# Substitutions in a nanobody against a Ferrimonas nickel transport protein

The starting design is a nanobody of 118 residues that meets its target, a nickel transport protein from Ferrimonas, with all three binding loops (CDRs) and part of its framework. All structures and outcomes here are computed, and none has been checked by experiment.

Target sequence: MITLKRFTVLASLALFSASALAHFPIMECWQSNDKVQCQAGWTDGGPAQNYPVTLYDYDDNQLAEQMTDAKSMVQFDKPDSDYYLLYDPSHETTIEVDGADVMLR

Starting design: QVQLQESGGGLVQAGGSLRLSCAGSGRTDDIYFMAWFRQAPGKEREFVSSILWLSRRTVYRDSVKGRFTIARDNAANAVYLQMNSLKPEDTAVYYCAAKLVGEVPHYWGQGTQVTVSS

Co-folded model of the target and the binder:
Amino acid sequence: MITLKRFTVLASLALFSASALAHFPIMECWQSNDKVQCQAGWTDGGPAQNYPVTLYDYDDNQLAEQMTDAKSMVQFDKPDSDYYLLYDPSHETTIEVDGADVMLR
Amino acid sequence: QVQLQESGGGLVQAGGSLRLSCAGSGRTDDIYFMAWFRQAPGKEREFVSSILWLSRRTVYRDSVKGRFTIARDNAANAVYLQMNSLKPEDTAVYYCAAKLVGEVPHYWGQGTQVTVSS
Repeated sequence: MITLKRFTVLASLALFSASALAHFPIMECWQSNDKVQCQAGWTDGGPAQNYPVTLYDYDDNQLAEQMTDAKSMVQFDKPDSDYYLLYDPSHETTIEVDGADVMLR
Repeated sequence: QVQLQESGGGLVQAGGSLRLSCAGSGRTDDIYFMAWFRQAPGKEREFVSSILWLSRRTVYRDSVKGRFTIARDNAANAVYLQMNSLKPEDTAVYYCAAKLVGEVPHYWGQGTQVTVSS
């Protein structure tokens, strides 16, 4: 996501910038019973397999970490506390999902 | 598994507006992401905009930010794309796409033509 700091030194990046915008990470999470399930993906339709998704409480303690599976999914036991999830597969854009926004499916 | 049908395309003068709709049928309960892509003659299909189904978080191609708005229609298992301040370079076939939970590839609609005359 790039801010302008990445734009100038790589002329080939101008061509890749269109591709990078088409290849933006996405993740949606929902609650099912006592579990939190997330589906990861890319805007352009590629697989998001074997990437870490990390669950934190509001004191920023890591509660769990799971790798996305062959279907680009992860699952966690829903914590009793407030929580959030981080997903950063590109190391350029971090996706944060607040537990308060996780809805029943 | 899911079928997508676009509508709302047509001919419009530069500076004008159009609203595209994409209606889903079939396995619509599993949709978690919908998007618009477009393809002009002789060019590759390119991403335009997307929306996550539950959170409604959106992504836009830079060239359409501020002019196009994607939104979910709760009542119809559908999304729409409001296109304002249209330019001739927006001329393309616009395709709706969806991703379903537990599946990787996009499902695609048939496309709707948008033509912006100068």

Residues are numbered sequentially along each chain, without an antibody numbering scheme. In CDR2, W53, L54 and S55 make backbone hydrogen bonds to E28 on a target strand, while L52 rests against target I26 and E28. CDR1 places Y32 against target Q39, and F33 against target I26 and T43. CDR3 reaches from target W30 and M73 to the loop spanning T43 to P47.

Each variant is built on and compared with the template, meaning the best design so far. All substitutions are in the binder.

## F to E at position 33

Replacing F with E at position 33 of CDR1 gives a variant that ranks far lower than the starting design. F33 covers target I26 and T43, whereas the variant cannot be placed reliably on the target. A likely cause is the cost of taking a charged group out of water beside the nonpolar I26.

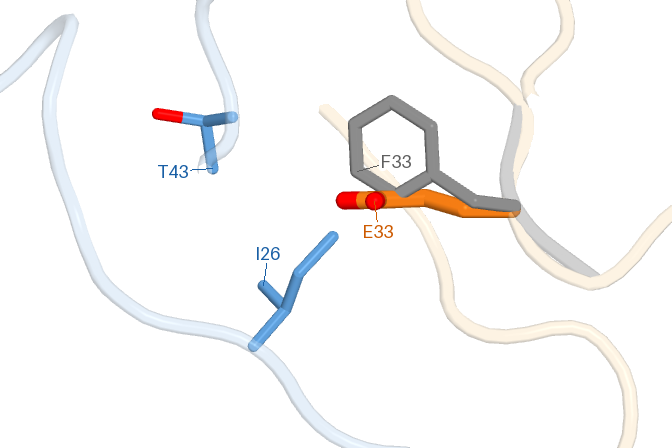
F to E at position 33, laid onto the template's pose, with the old side chain gray, the new one orange, and target I26 and T43 blue. Only one of the repeated predictions is pictured each time, with dashes for its possible hydrogen bonds; the text counts only contacts that most of the models share.

## Y to L at position 32

Y to L at position 32, also in CDR1, is predicted to weaken binding greatly. The tyrosine lies against target Q39, and with leucine no dependable binding arrangement emerges. Leucine is hydrophobic but lacks a flat ring, which suggests that nonpolar character alone is insufficient here.

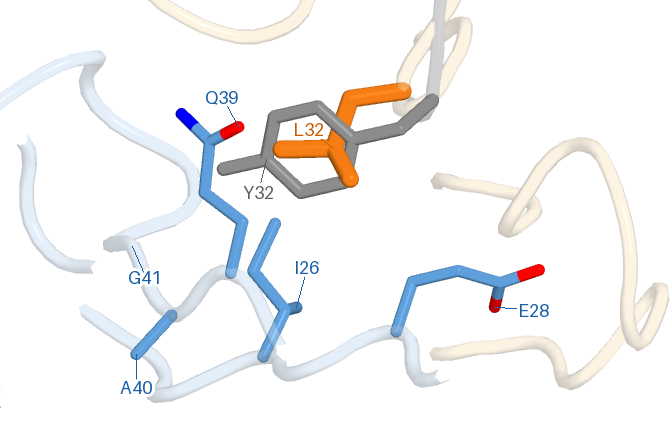
Y to L at position 32, with target I26, E28, Q39, A40 and G41.

## Y to I at position 32

With Y to I at position 32, the variant comes out far behind in the prediction. Its placement is uncertain, so nothing can be identified that replaces the contact with target Q39. Isoleucine branches closer to the backbone than leucine, and their shared result points toward the missing ring.

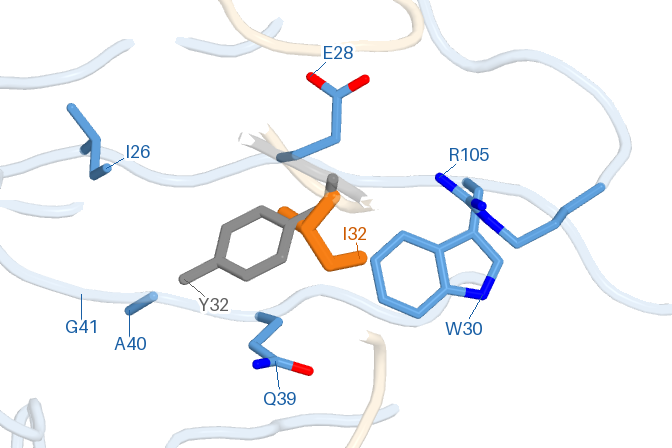
Y to I at position 32, among target residues including I26, E28, W30 and Q39.

## L to N at position 52

The substitution L to N at position 52 is far inferior by the score. In the template this CDR2 leucine touches target I26 and E28, while the variant has no well-defined position on the target. Asparagine is similar in size but polar, so it probably makes a poor partner for I26.

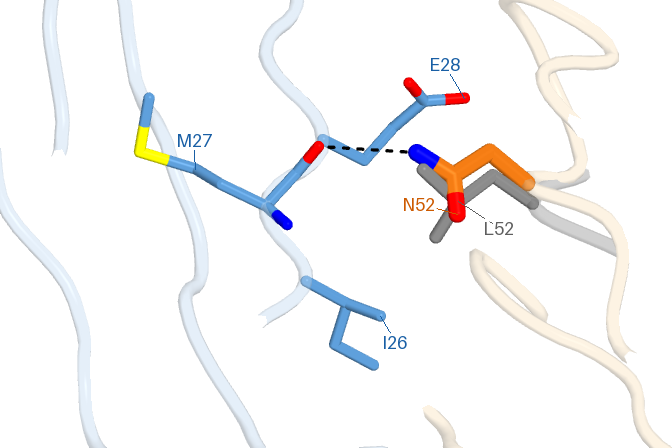
L to N at position 52, beside target I26, M27 and E28.

## Y to S at position 32 and L to G at position 100

Combining Y to S at position 32 with L to G at position 100 puts the variant far behind in the prediction. Y32 leans on target Q39, which L100 in CDR3 only grazes, and the altered binder finds no convincing fit. Serine removes the ring and glycine may loosen CDR3, but their effects cannot be separated.

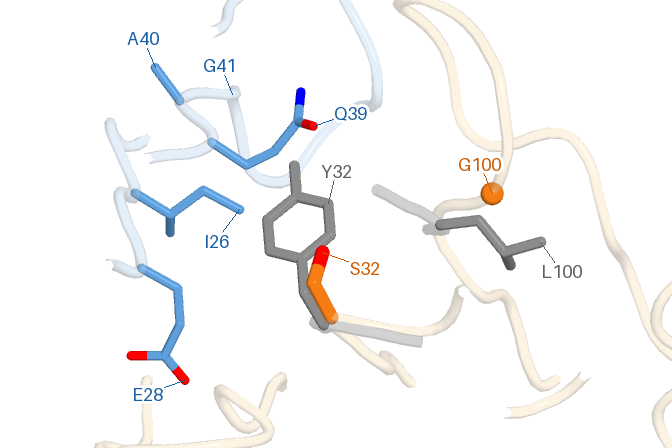
Y to S at position 32 and L to G at position 100, laid onto the template's pose near target I26, E28 and Q39.

## F to H at position 33 and G to R at position 102

Together, F to H at position 33 and G to R at position 102 are predicted to weaken binding sharply. The template has F33 over target I26 and T43, and the backbone of G102 in CDR3 hydrogen-bonded to target Q39. The variant's complex is too uncertain to read. The more polar ring, the bulky charged arginine, or both could be responsible.

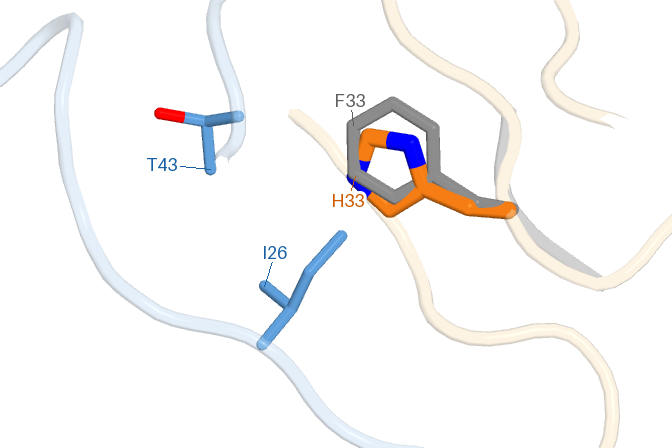
F to H at position 33, laid onto the template's pose beside target I26 and T43.

## V to F at position 104

The variant with V to F at position 104 ranks lower. In CDR3, valine sits against target G46 and P47, whereas phenylalanine reaches P47 and K71. Binder Y32 gains contacts, but F33 loses target T43 and H106 loses T43 and D44. The larger side chain may disturb how the binder sits along this loop.

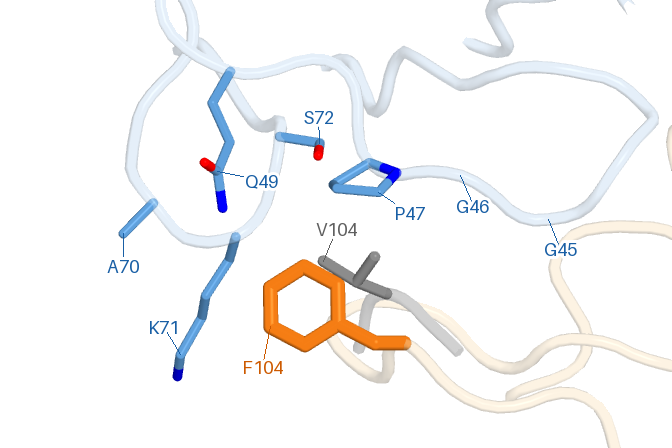
V to F at position 104, with target residues including G46, P47 and K71.

## S to T at position 50

By the score, S to T at position 50 in CDR2 is inferior to the template. Either residue only brushes target T43, so the local contact does not explain the result. Elsewhere Y32 gains contacts, while binder F33, F47 and V104 part from target T43, A22 and P47, respectively.

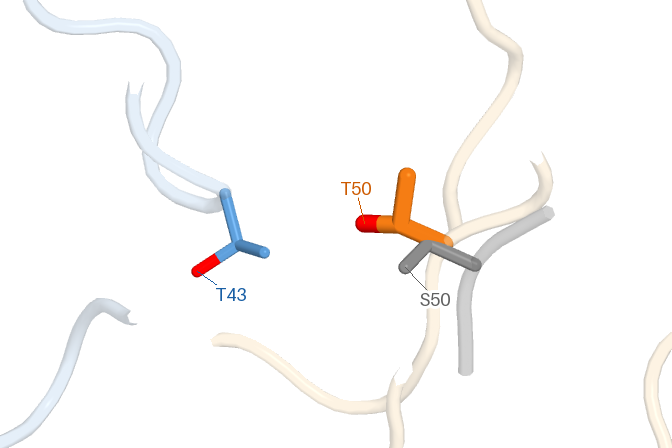
S to T at position 50, next to target T43.

## G to Y at position 102

G to Y at position 102 ranks far lower. Glycine's backbone bonds to target Q39, and the tyrosine variant yields no trustworthy complex. Glycine allows close approach and unusual backbone angles, either of which a large side chain might prevent. The starting design is still the template.

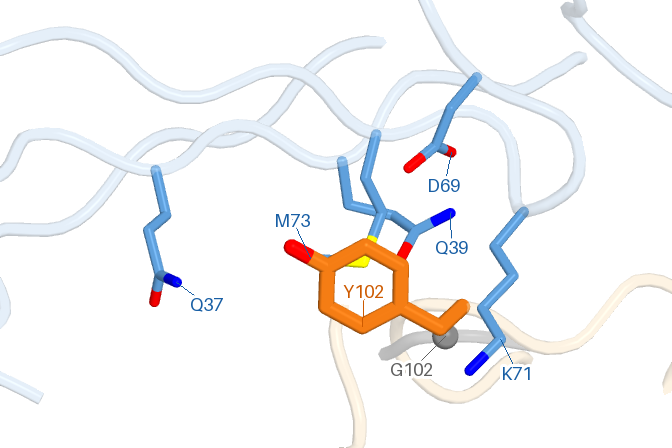
G to Y at position 102, laid onto the template's pose near target Q39, K71 and M73.

## H to F at position 106

H to F at position 106 is predicted to strengthen binding, and this variant becomes the template. The CDR3 histidine touches target D44 and G45 and hydrogen-bonds to the backbone of T43. Phenylalanine keeps the packing without the bond, suggesting that a nonpolar surface serves well here.

Binder Y32 also gains contact with target E28 and bonds to the backbone of Q39 and A40, while F33 loses target T43 and V104 loses P47. The same shifts accompany S to T at position 50, so they alone cannot explain the gain.

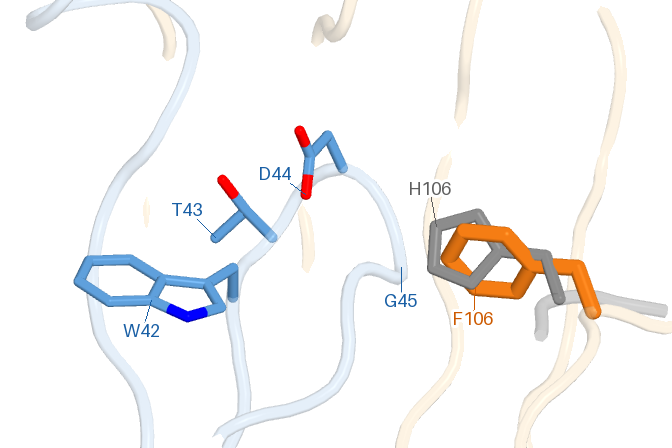
H to F at position 106, with target W42, T43, D44 and G45.

## F to G at position 106

Changing F to G at position 106 leaves the variant behind the new template in the prediction. Glycine cannot maintain the contact with target D44 and G45, and more distant interactions also lapse, including that of binder V101 with target M73. The position appears to need a side chain that reaches the loop.

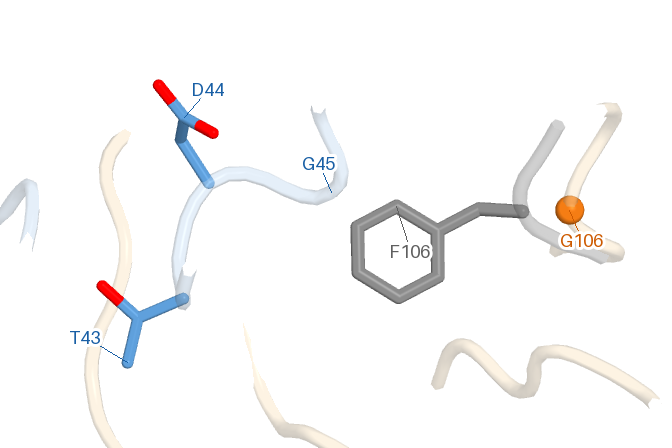
F to G at position 106, with target T43, D44 and G45.

## K to Y at position 99

K to Y at position 99 in CDR3 is inferior by the score. Lysine lies along target G45 and hydrogen-bonds to its backbone, whereas tyrosine merely skims Q39 and G45 to P47. A flexible chain tipped with a donor probably reaches this backbone more easily than a rigid ring does.

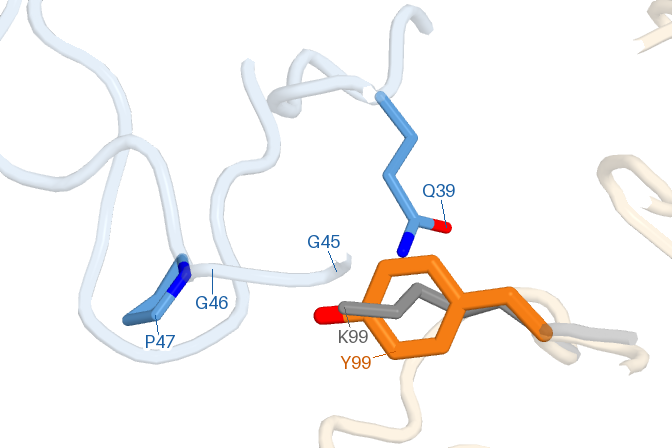
K to Y at position 99, with target Q39, G45, G46 and P47.

## I to V at position 31 and G to L at position 102

A variant carrying I to V at position 31 and G to L at position 102 ranks lower. In CDR1, positions 31 and 29 lose their backbone bonds to target R105. L102 gives up glycine's bond to target Q39 and instead touches K71 and M73. The new packing apparently fails to repay the losses, though neither substitution can be blamed alone.

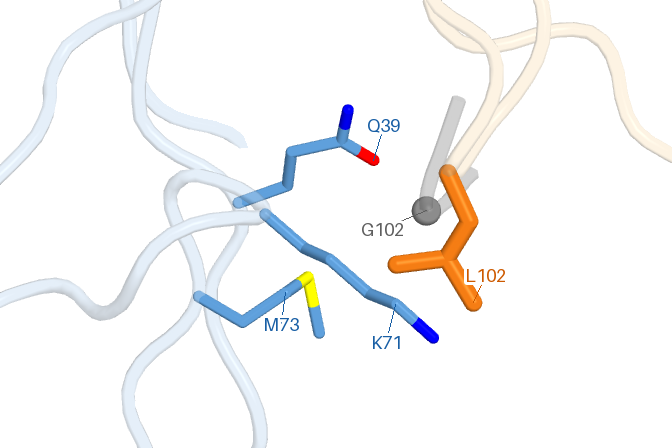
G to L at position 102, with target Q39, K71 and M73.

## Y to K at position 32

Y to K at position 32 is predicted to weaken binding severely. In this template, tyrosine rests on target E28 and Q39 and bonds to the backbone of Q39, A40 and G41. With lysine, the binder has no reliable placement. Even with acidic E28 nearby, a positive charge seems unable to stand in for the ring.

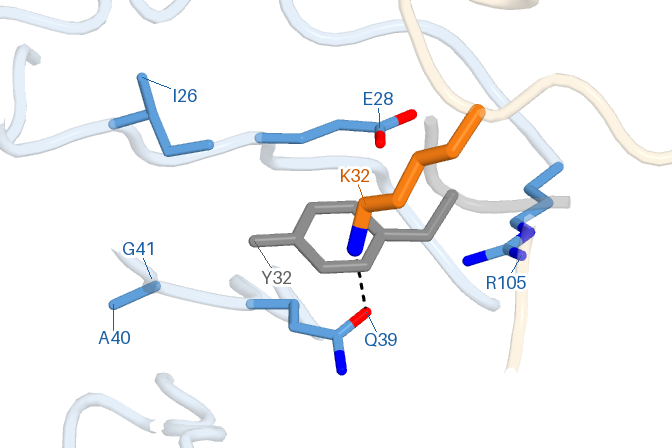
Y to K at position 32, among target residues including E28, Q39, A40 and G41.

## L to E at position 54

The substitution L to E at position 54 comes out behind in the prediction. This CDR2 leucine touches target E28, W30 and R105. Glutamate keeps the backbone bond and packing with E28 and forms a salt bridge with R105, but leaves W30, while binder V101 loses target M73. Nonpolar cover for W30 may be worth more than the charge pair.

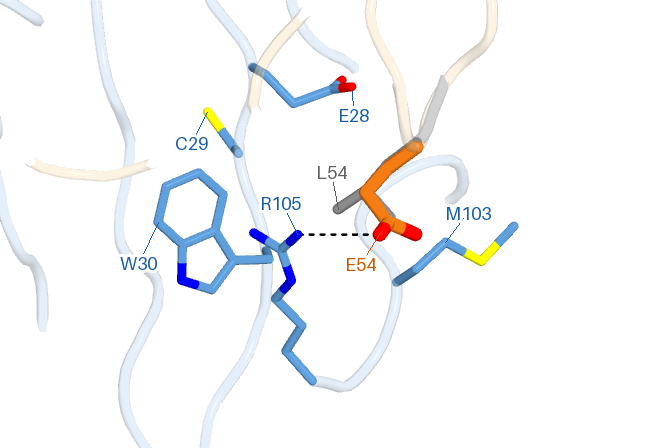
L to E at position 54, with target residues including E28, W30 and R105.

## Y to F at position 32 and F to L at position 106

Y to F at position 32 together with F to L at position 106 is far superior by the score, and both pass into the template. F32 gives up tyrosine's hydrogen bonds but extends its packing from target E28 and Q39 to I26 and A40. L106 keeps target G45 and releases D44. Binder V104 regains target P47, while D29 loses its bond to target R105 and V101 its contact with M73.

A ring without a hydroxyl may settle more closely against the strands, and leucine may fit the loop better. Neither substitution is tested alone, so the credit belongs to the pair.

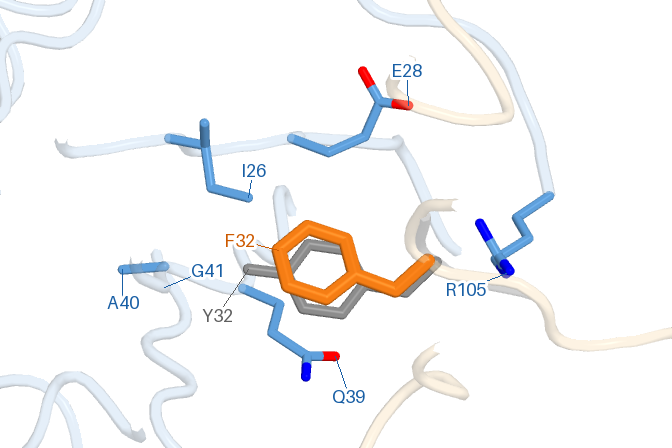
Y to F at position 32, among target residues including I26, E28, Q39 and A40.

## F to A at position 33

F to A at position 33 ranks about level with the template, which keeps F33. Alanine drops the contact with target I26, and binder F32 loses target A40. The ring at position 33 thus seems dispensable in this template, perhaps because F32 and L52 also cover I26. The earlier glutamate result may owe more to added charge than to lost bulk, although the templates differ.

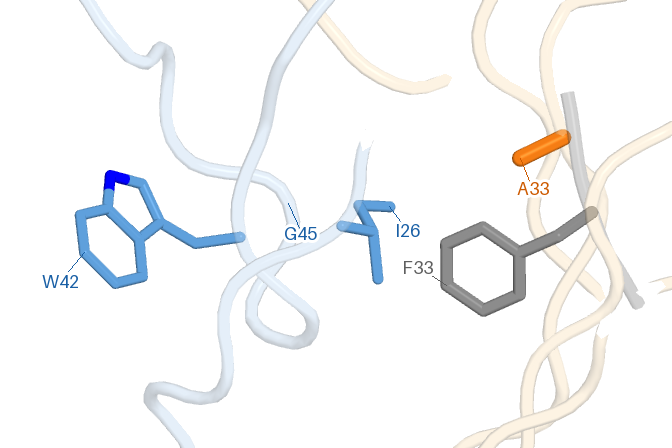
F to A at position 33, with target I26, W42 and G45.

## S to P at position 50

With S to P at position 50, the variant comes out ahead in the prediction and becomes the template. Proline sits against target T43, which serine scarcely reaches, and framework F47 gains contact with target F24. Since threonine ranks lower in an earlier template, the benefit plausibly comes from proline's nonpolar ring or restricted backbone rather than from size alone.

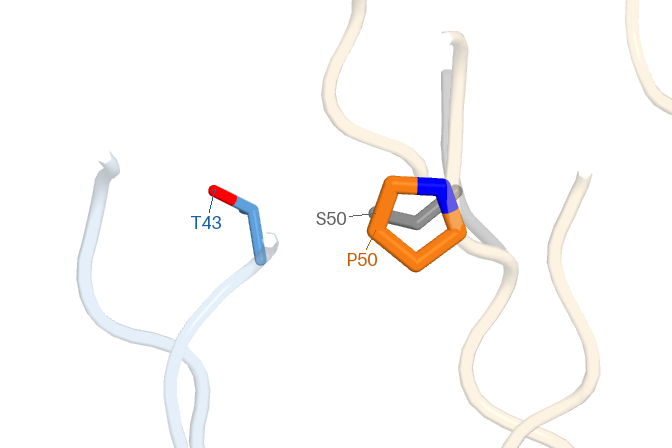
S to P at position 50, next to target T43.

## F to N at position 33 and L to V at position 52

Pairing F to N at position 33 with L to V at position 52 gives a variant that ranks far lower and is not kept. N33 hardly reaches target I26. V52 still meets I26 and E28, but neighboring binder W53 loses its backbone bond to target E28. Polarity beside I26 or a distortion of CDR2 by valine could each contribute.

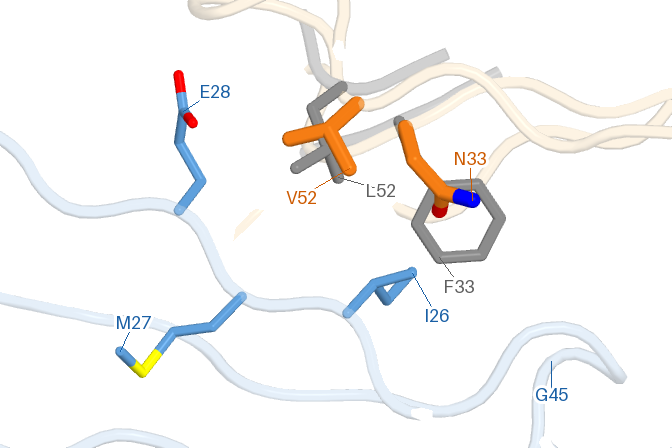
L to V at position 52 and F to N at position 33, with target I26, M27, E28 and G45.

## The final design

The best design overall carries Y to F at position 32, S to P at position 50 and H to L at position 106, the last reached by way of F. It ranks far higher than the starting design, and its interface is predicted with confidence.

Final design: QVQLQESGGGLVQAGGSLRLSCAGSGRTDDIFFMAWFRQAPGKEREFVSPILWLSRRTVYRDSVKGRFTIARDNAANAVYLQMNSLKPEDTAVYYCAAKLVGEVPLYWGQGTQVTVSS

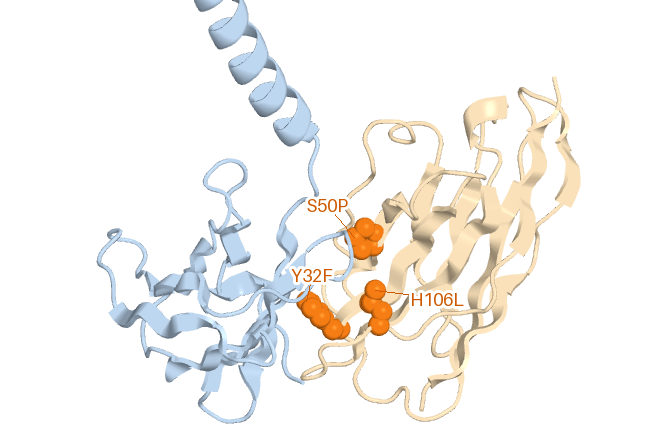
The final complex, with the target pale blue, the binder pale orange, and the side chains that differ from the start as orange spheres.

## What this target wants from a binder

Along the target's strands, the predictions favor nonpolar packing around backbone hydrogen bonds. Binder position 32 does best with an aromatic ring, with phenylalanine covering target I26, E28, Q39 and A40 in the final design. Leucines at positions 52 and 54 cover target I26 and W30, while the binder backbone from 53 to 55 holds target E28. Glycine at position 102 preserves the bond to target Q39.

Along the target loop from T43 to P47, the favored binder residues are proline at 50, lysine at 99, compact valine at 104, and a hydrophobic side chain such as leucine or phenylalanine at 106.

The predictions disfavor removing the ring at binder position 32, adding bulk at 102 or 104, placing tyrosine at 99, and stripping the side chain from 106. Position 33 can accept alanine, but polar or charged replacements there and at 52 and 54 all occur in lower-ranking variants, even when a new salt bridge forms.